# Nanobody mutations against an MmcQ/YjbR family protein

The target is an MmcQ/YjbR family DNA-binding protein from Alphaproteobacteria.

Target sequence: MTLDDYNGFCASLPATNHVVQWGGAHVWKVGTKVFAIGGWDQGRQLFVTFKCSDIAYDVLKEQPGLRPAPYLASRGMKWIQRQTSQSMDDGALEDYLRESHRLVALKLTKQARKELGLGAS

Starting nanobody, numbered sequentially along the chain: EVQLVESGGGLVQAGGSLRLFCAASGFTVSNNEKAWLRQAPGKRREWVALISPSGNTFYAKSVKDRFTISRDNAKNTVSLQMNSLKPEDTAIYFCAKENIDPETEEVSWGQGTQVTVSS

A model of the two together, with the target as the first chain:
Amino acid sequence: MTLDDYNGFCASLPATNHVVQWGGAHVWKVGTKVFAIGGWDQGRQLFVTFKCSDIAYDVLKEQPGLRPAPYLASRGMKWIQRQTSQSMDDGALEDYLRESHRLVALKLTKQARKELGLGAS
Amino acid sequence: EVQLVESGGGLVQAGGSLRLFCAASGFTVSNNEKAWLRQAPGKRREWVALISPSGNTFYAKSVKDRFTISRDNAKNTVSLQMNSLKPEDTAIYFCAKENIDPETEEVSWGQGTQVTVSS
Repeated sequence: MTLDDYNGFCASLPATNHVVQWGGAHVWKVGTKVFAIGGWDQGRQLFVTFKCSDIAYDVLKEQPGLRPAPYLASRGMKWIQRQTSQSMDDGALEDYLRESHRLVALKLTKQARKELGLGAS
Repeated sequence: EVQLVESGGGLVQAGGSLRLFCAASGFTVSNNEKAWLRQAPGKRREWVALISPSGNTFYAKSVKDRFTISRDNAKNTVSLQMNSLKPEDTAIYFCAKENIDPETEEVSWGQGTQVTVSS
């Protein structure tokens, strides 16, 4: 997944906004809350980090090319970083980015969701 | 009302095969991710397999290449094909989905189906 593909996909989700933070990471938010982080380590491949459910976290954290998100895992947060496409291709990554957006949007207040046009679902 | 009912368990010889089924009611199986998990006597419950809404599948290392999770949207079921079974696969197997209630984030479980693999 290229940076343009990552940014294009995240932009397509409802009520999203983008900032570049943390040393050049492309951070996507729904309202005030982060749902995706795109960045690079020493390599040329984009690492994508996303929030996942309890179900997904326990399975995905052990898959080749995926890991518990650095820094966040030590804080007990259930976020996964995709480093390579070995276990999760770009289509599957889009599924989990959409799920991350959904999970994070549910943590917004009811008023914030209404103001952003996200509805009750 | 949301319900998950597992079936297909039983006694099988080592090296044998079983197919487990999870019948869903009160929701559509393709709307969120589904998982199989298992609990052996005296052990913690562990995740076995996961299928995403778009159909991407993931497996625990201990069952990869032996087990296959699949979904039948027409029958509203999720299944687990288990091949090359080993005594260590003996467990109660549960079908699970993530609950979408924003207040609880609970996982819904079925009653489970017993799989016993004898040597």

Every structure and binding effect described here is computed rather than measured.

## A35K and F58Y

Are A35K in CDR1 and F58Y in CDR2 tolerated without loss of affinity? No, predicted affinity falls, and the starting design remains the reference, the best binder so far.

Binder Phe58 nestles among target Leu60, Gln63, Met88 and Tyr96, while binder Ala35 grazes target Ile55. The candidate cannot be placed reliably on the target. A hydroxyl or a long charged side chain may suit these largely nonpolar surroundings poorly, but either mutation could be responsible.

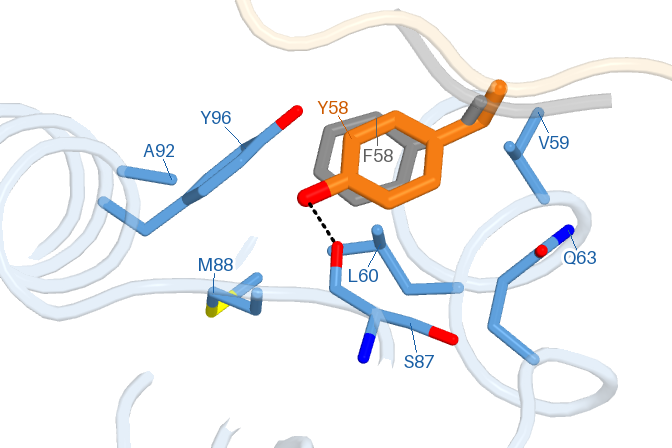
F58Y, with the old side chain gray, the new one orange, and target residues including Leu60, Met88 and Tyr96 blue. Here and below, any dashes link polar atoms that lie close in one sampled model; only those that persist from model to model count as bonds in the text.

## N56W

What does N56W in CDR2 do to complex formation? It is predicted to favour it, and this candidate becomes the reference.

Binder Asn56 touches target Ala92 and hydrogen-bonds to Asp95. Tryptophan gives up that bond but spreads over target Asp89, Gly91, Ala92 and Asp95. Elsewhere, binder Glu33 gains a hydrogen bond to target Tyr96, and binder Leu50 reaches target Leu60. Broader packing around the start of this helix appears to outweigh the lost bond.

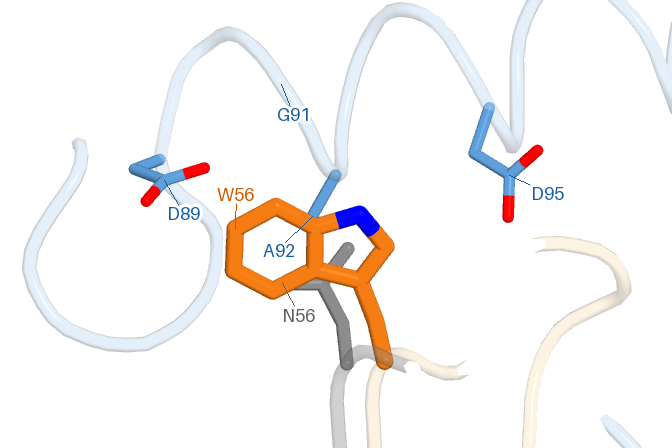
N56W beside target Asp89, Gly91, Ala92 and Asp95.

## V107I

Does V107I in CDR3 leave binding better or worse than in the reference? Neither; predicted binding is about equal, so valine stays.

Binder Val107 already rests against target Ile55. Isoleucine keeps this hydrophobic contact and extends to target Asp54, but an extra carbon beside a charged residue seems to add little.

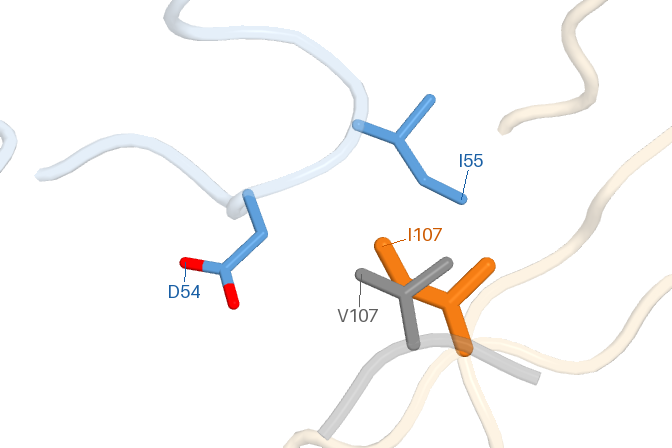
V107I beside target Asp54 and Ile55.

## S52K, S54P and Y59D

Would the nanobody bind better or worse after S52K, S54P and Y59D in CDR2? Worse, by prediction, and the reference stands.

Binder Ser52 and Ser54 hydrogen-bond to target Asp95, with Ser54 also using its backbone. Lys52 merely lies against target Asp95 and Tyr96, and Pro54 has neither a hydroxyl nor a backbone NH to donate. Binder Pro53 also loses touch with target Glu99. Binder Asp59 preserves the backbone bond to target Gln63, so the disruption around Asp95 is the likelier cause, even though binder Trp56 gains a bond to it.

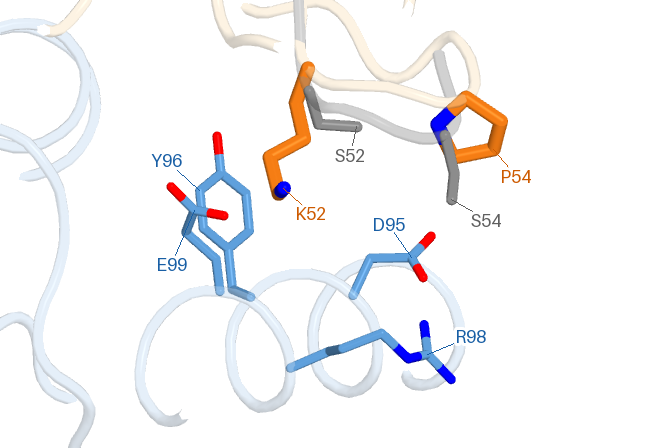
S52K and S54P near target Asp95, Tyr96, Arg98 and Glu99.

## W56Y

In what direction, if any, would W56Y move binding? Upward, in the prediction, and Tyr56 enters the reference.

Tyrosine still covers target Gly91, Ala92 and Asp95 but no longer reaches Asp89. Both aromatic residues outperform asparagine, suggesting that this surface favours a flat ring. The contacts do not explain why the smaller ring does better.

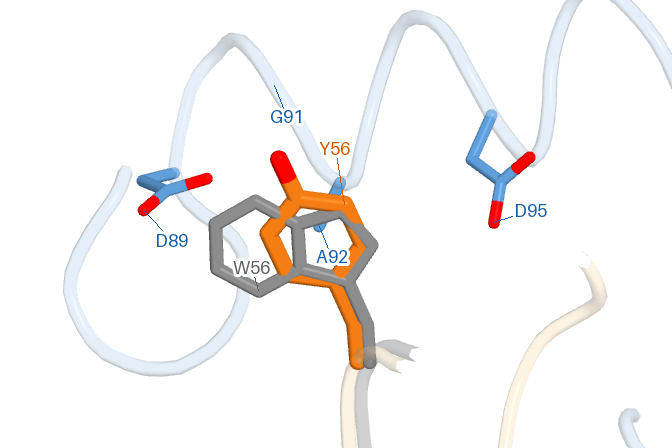
W56Y beside target Asp89, Gly91, Ala92 and Asp95.

## S30R, S54R and E98D

Are S30R, S54R and E98D tolerated without loss of affinity? Yes, with predicted affinity about unchanged; the reference is kept.

Binder position 30 in CDR1 makes no lasting contact either way. Binder Arg54 keeps the backbone bond to target Asp95 and forms a salt bridge with it, but approaches the target's positive Arg98. In CDR3, shortening Glu98 to aspartate trades a salt bridge with target Arg102 for contact with Ile55. Gains and losses may cancel.

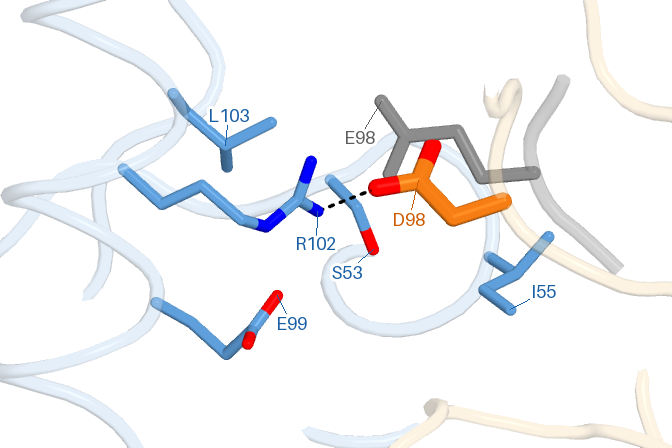
E98D near target Ser53, Ile55 and Arg102.

## P53V

How does P53V in CDR2 affect complex formation? It is predicted to disfavour it, so proline is retained.

Binder Pro53 lies against Asp95 and Glu99, a turn apart on a target helix. Valine only brushes Asp95. The proline ring probably fits this surface more closely and may also steady the loop.

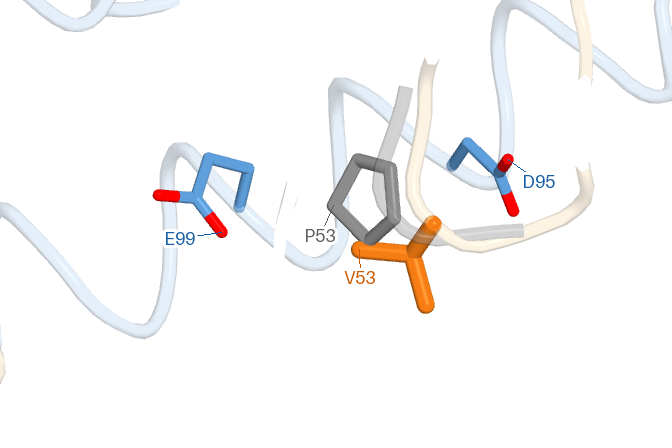
P53V beside target Asp95 and Glu99.

## V107I with Tyr56 present

Is binding better or worse with V107I now that the reference carries Tyr56? Neither; computed binding is similar, and the mutation is left out.

Isoleucine again adds target Asp54 to the existing contact with Ile55. Either branched hydrophobic residue seems adequate here.

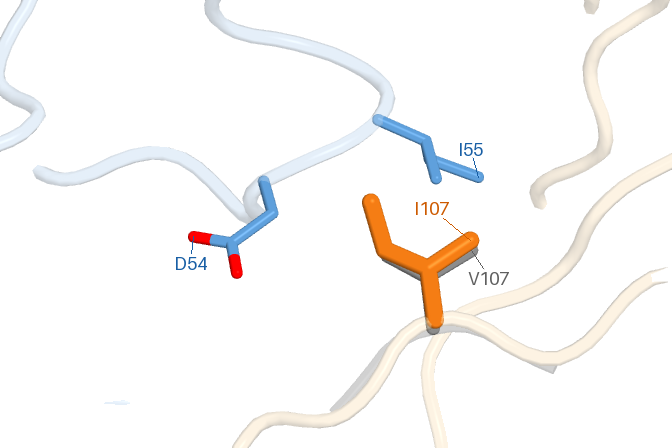
V107I next to target Asp54 and Ile55.

## P53V, S54R and Y56N

Would the nanobody bind better or worse after P53V, S54R and Y56N? It is expected to bind worse, and the reference holds.

Binder Asn56 recovers its hydrogen bond to target Asp95 but lacks the ring's coverage, and binder Val53 scarcely reaches target Glu99. Binder positions 52 and 54 both lose their hydrogen bonds to Asp95, while Arg54 sits near target Arg98. The CDR2 contact seems to loosen broadly, with no single mutation clearly to blame.

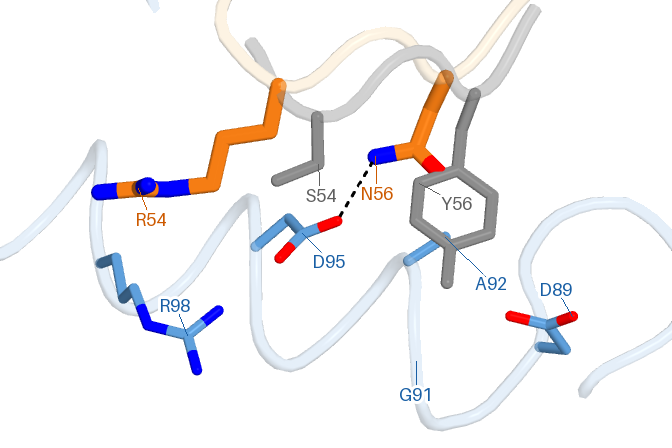
Y56N and S54R near target Gly91, Ala92, Asp95 and Arg98.

## S54Q

Which way, if any, would S54Q move binding? Predicted binding stays put, and so does the reference.

Glutamine replaces serine's side-chain hydrogen bond to target Asp95 with packing, while the backbone bond survives. The hydroxyl of binder Ser54 therefore appears replaceable.

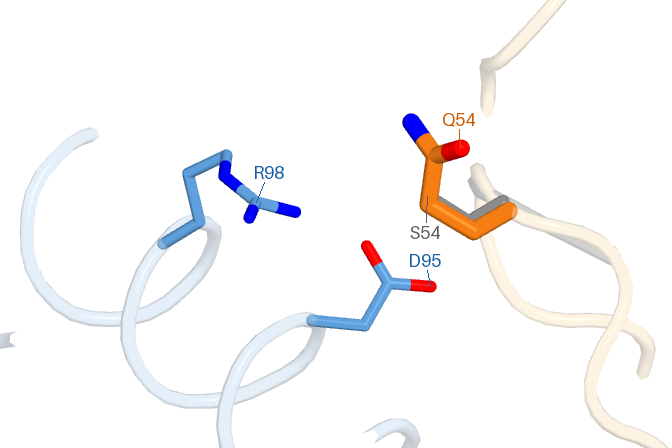
S54Q beside target Asp95 and Arg98.

## F58M

Is F58M tolerated without loss of affinity? No, predicted affinity drops sharply, and Phe58 is kept.

Without the binder's ring among target Leu60, Gln63, Met88 and Tyr96, no dependable bound arrangement emerges. Methionine is hydrophobic too, so this lone mutation suggests that the site needs phenylalanine's rigid, flat shape as well as its nonpolar character.

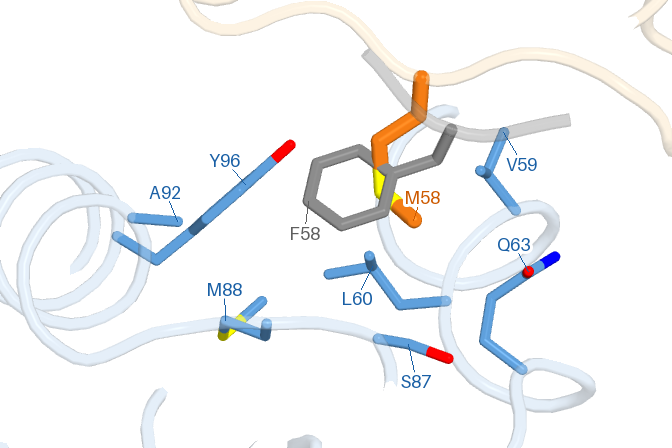
F58M among target Leu60, Gln63, Met88 and Tyr96.

## P53V, S54R and E98D

What do P53V, S54R and E98D together do to complex formation? They are predicted to leave it essentially unaffected, and none is adopted.

Binder Val53 holds contact with target Glu99 but not Asp95. Binder Arg54 has both a backbone bond and a salt bridge to target Asp95, and binder Asp98 loses target Arg102 but hydrogen-bonds to Ser53. Since P53V alone is unfavourable, its companions may compensate.

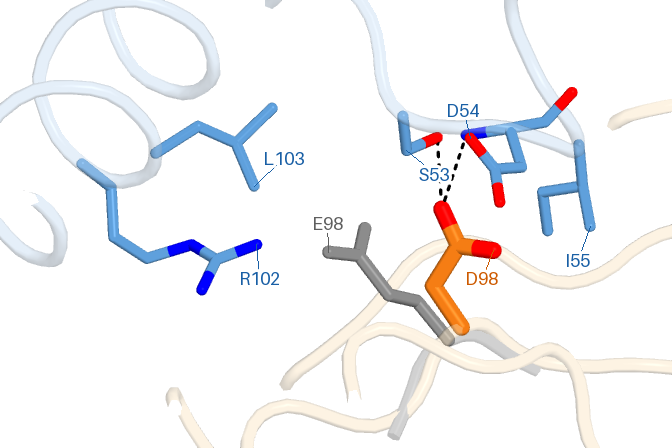
E98D near target Ser53, Asp54, Ile55 and Arg102.

## S30R, L50S and P53T

Do S30R, L50S and P53T leave binding better or worse than in the reference? Far worse, by prediction, and the candidate is dropped.

Binder Leu50 in CDR2 covers a hydrophobic patch of target Ile55, Ala56, Val59 and Leu60, which a small polar serine would probably leave unfilled. Threonine also removes the binder's Pro53 ring, whereas position 30 has no stable contact to lose. L50S is a plausible cause, but it is not isolated, and the candidate gives no trustworthy complex to inspect.

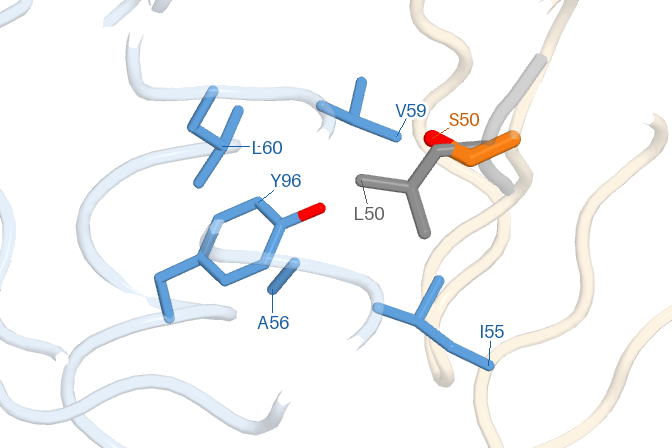
L50S facing target Ile55, Ala56, Val59 and Leu60.

## P102S

Would the nanobody bind better or worse after P102S in CDR3? Neither; binding is expected to be similar, leaving the reference unchanged.

Binder Pro102 leans on target Leu106, which serine only skims. That contact seems to contribute little.

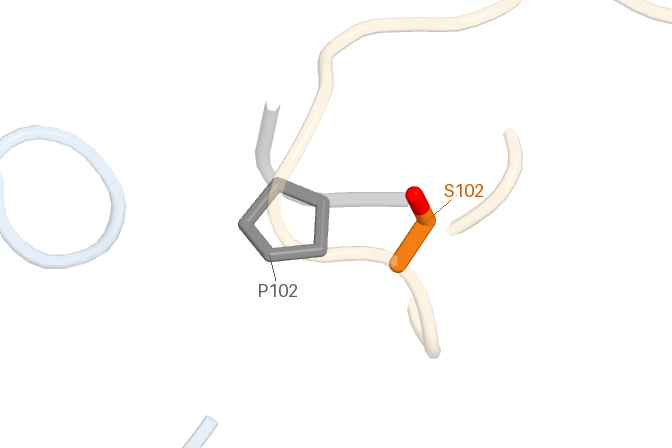
P102S, with the old binder laid onto the new pose and no target residue near enough to draw.

## F58L and K97Q

In what direction would F58L in CDR2 and K97Q in CDR3 move binding? Steeply downward, in the prediction, so neither is kept.

Binder Leu58 touches target Val59 and Gln63 but loses Leu60, Met88 and Tyr96. Binder Leu50 also parts from target Leu60, and binder Ala35 from target Ile55. Binder position 97 hardly meets Ile55 before or after. A role for K97Q cannot be excluded, but the result echoes F58M and points to the missing ring.

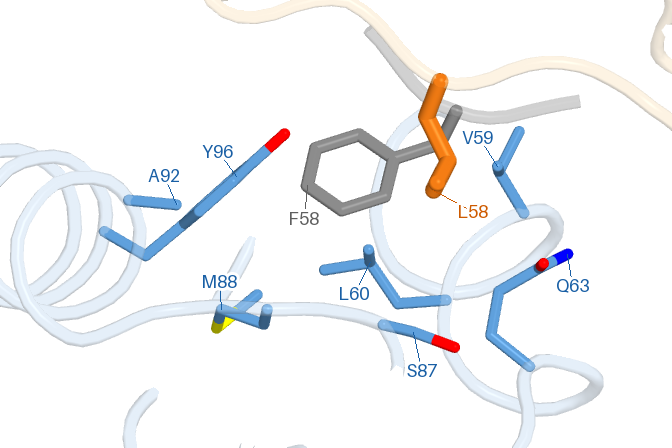
F58L among target Val59, Leu60, Gln63, Met88 and Tyr96.

## K34L, E105R and V107I

Are K34L in CDR1 and E105R and V107I in CDR3 tolerated without loss of affinity? Yes, and predicted affinity even improves; all three join the reference.

Binder Glu105 pairs with target Lys107, whereas Arg105 forms a salt bridge with target Asp54, despite the nearby Lys51. Binder Glu98 gains contact with target Asp54 and Ile55, including a hydrogen bond to the Ile55 backbone. Binder Ile107 stays against Ile55 as positions 34 and 35 lose touch with it, and binder Glu33 is no longer close to the like charge of target Glu99. A better-seated CDR3 could explain the gain, though the credit belongs to the combination.

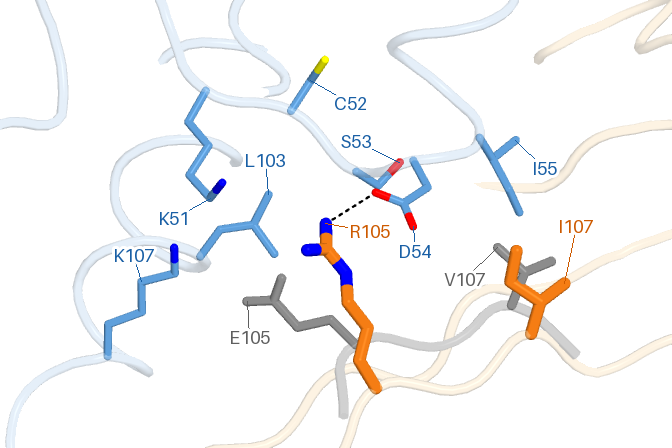
E105R and V107I near target Lys51, Asp54, Ile55 and Lys107.

## P53V, E98D and R105E

How do P53V, E98D and R105E affect complex formation? It is predicted to be strongly disfavoured, and the reference stands.

Binder Glu105 loses the salt bridge to target Asp54 and finds no steady partner. Binder Asp98 keeps a hydrogen bond to the backbone of target Asp54 but not of Ile55. Binder Val53 only grazes its helix, and binder Pro102 leaves target Arg113. Losses in both CDR2 and CDR3 probably add up.

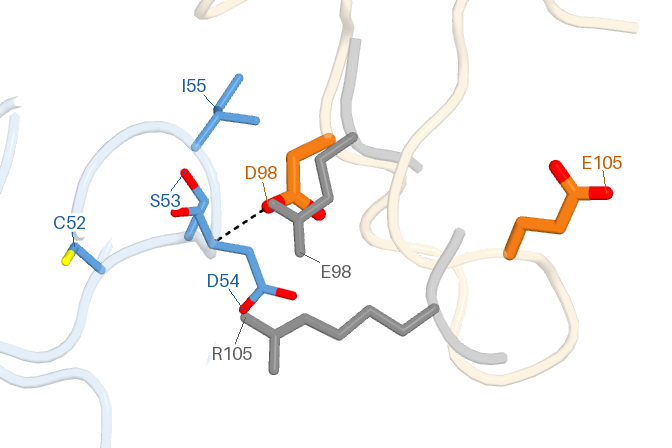
E98D and R105E near target Ser53, Asp54 and Ile55.

## S54R and P102T

Do S54R and P102T leave binding better or worse than in the reference? Better, by prediction, and both are carried forward.

Binder Arg54 retains the backbone bond to target Asp95 and lies along Asp95 and Arg98, here without a salt bridge. Binder Thr102 keeps target Leu106 but loses Arg113. The added packing may help, but earlier candidates carrying S54R show no gain, and the contacts do not settle which mutation matters.

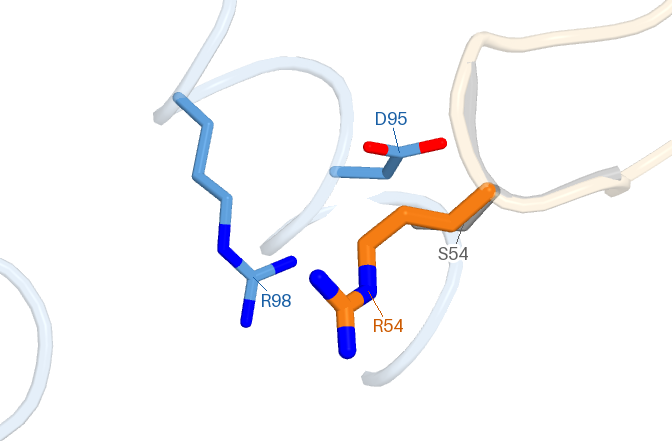
S54R beside target Asp95 and Arg98.

## E98D

Would the nanobody bind better or worse after E98D alone? Worse, as modelled, so glutamate stays.

Binder Glu98 hydrogen-bonds to the backbone of target Asp54 and Ile55 at the start of a helix, where exposed NH groups suit a carboxylate. Aspartate still touches target Ser53 and Ile55 but loses these bonds, and binder Thr102 leaves target Leu106. Glutamate's reach seems to matter in this arrangement of CDR3. The neutral combinations containing E98D come from a reference that has no Ile55 backbone bond to lose.

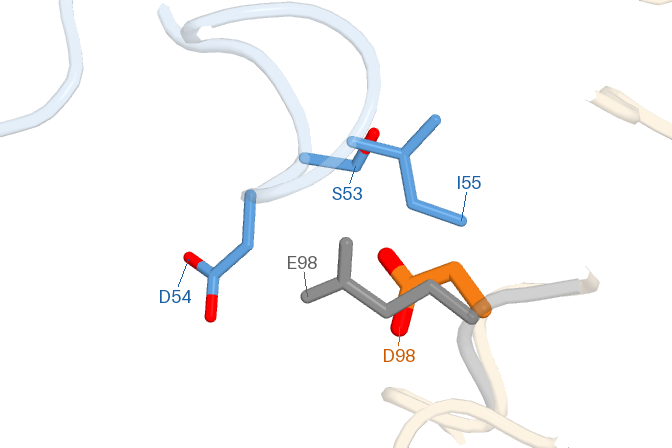
E98D beside target Ser53, Asp54 and Ile55.

## What this target wants from a binder

The best design of the series carries K34L, S54R, N56Y, P102T, E105R and V107I. It is predicted to bind far better than the start, with a confidently modelled interface.

Final sequence: EVQLVESGGGLVQAGGSLRLFCAASGFTVSNNELAWLRQAPGKRREWVALISPRGYTFYAKSVKDRFTISRDNAKNTVSLQMNSLKPEDTAIYFCAKENIDTETREISWGQGTQVTVSS

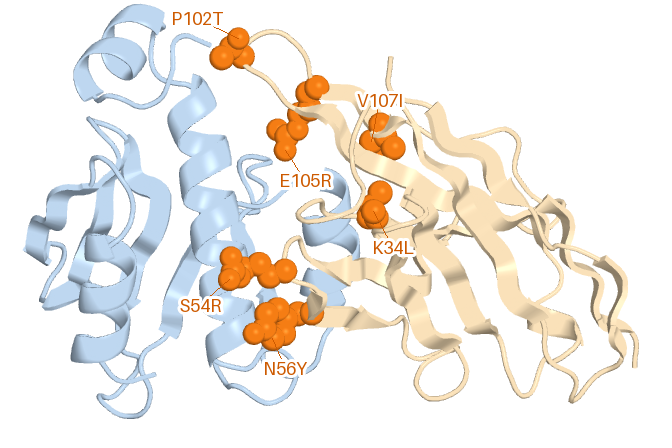
The whole final complex, with the target pale blue, the binder pale orange and side chains that differ from the start as orange spheres.

The predictions favour a hydrophobic centre, with binder Phe58 against target Leu60, Met88 and Tyr96, and binder Leu50 and the unvaried framework Trp47 along the helix bearing target Val59. Around target Asp95, they favour hydrogen bonds from binder Ser52 and the backbone of position 54, with proline at 53 and an aromatic ring, preferably tyrosine, at 56.

In CDR3, the favoured combination has glutamate at 98 reaching the target backbone, arginine at 105 pairing with target Asp54, and a branched hydrophobic residue at 107 against target Ile55. The side chains at binder positions 54 and 102 allow more variety.

The predictions argue against replacing the binder's Phe58 or Pro53, or shortening Glu98 once it engages the Ile55 backbone. Less certainly, because these appear only in combinations, they also discourage lysine at 35 or 52, a small polar residue at 50, proline at 54 and a return to negative charge at 105.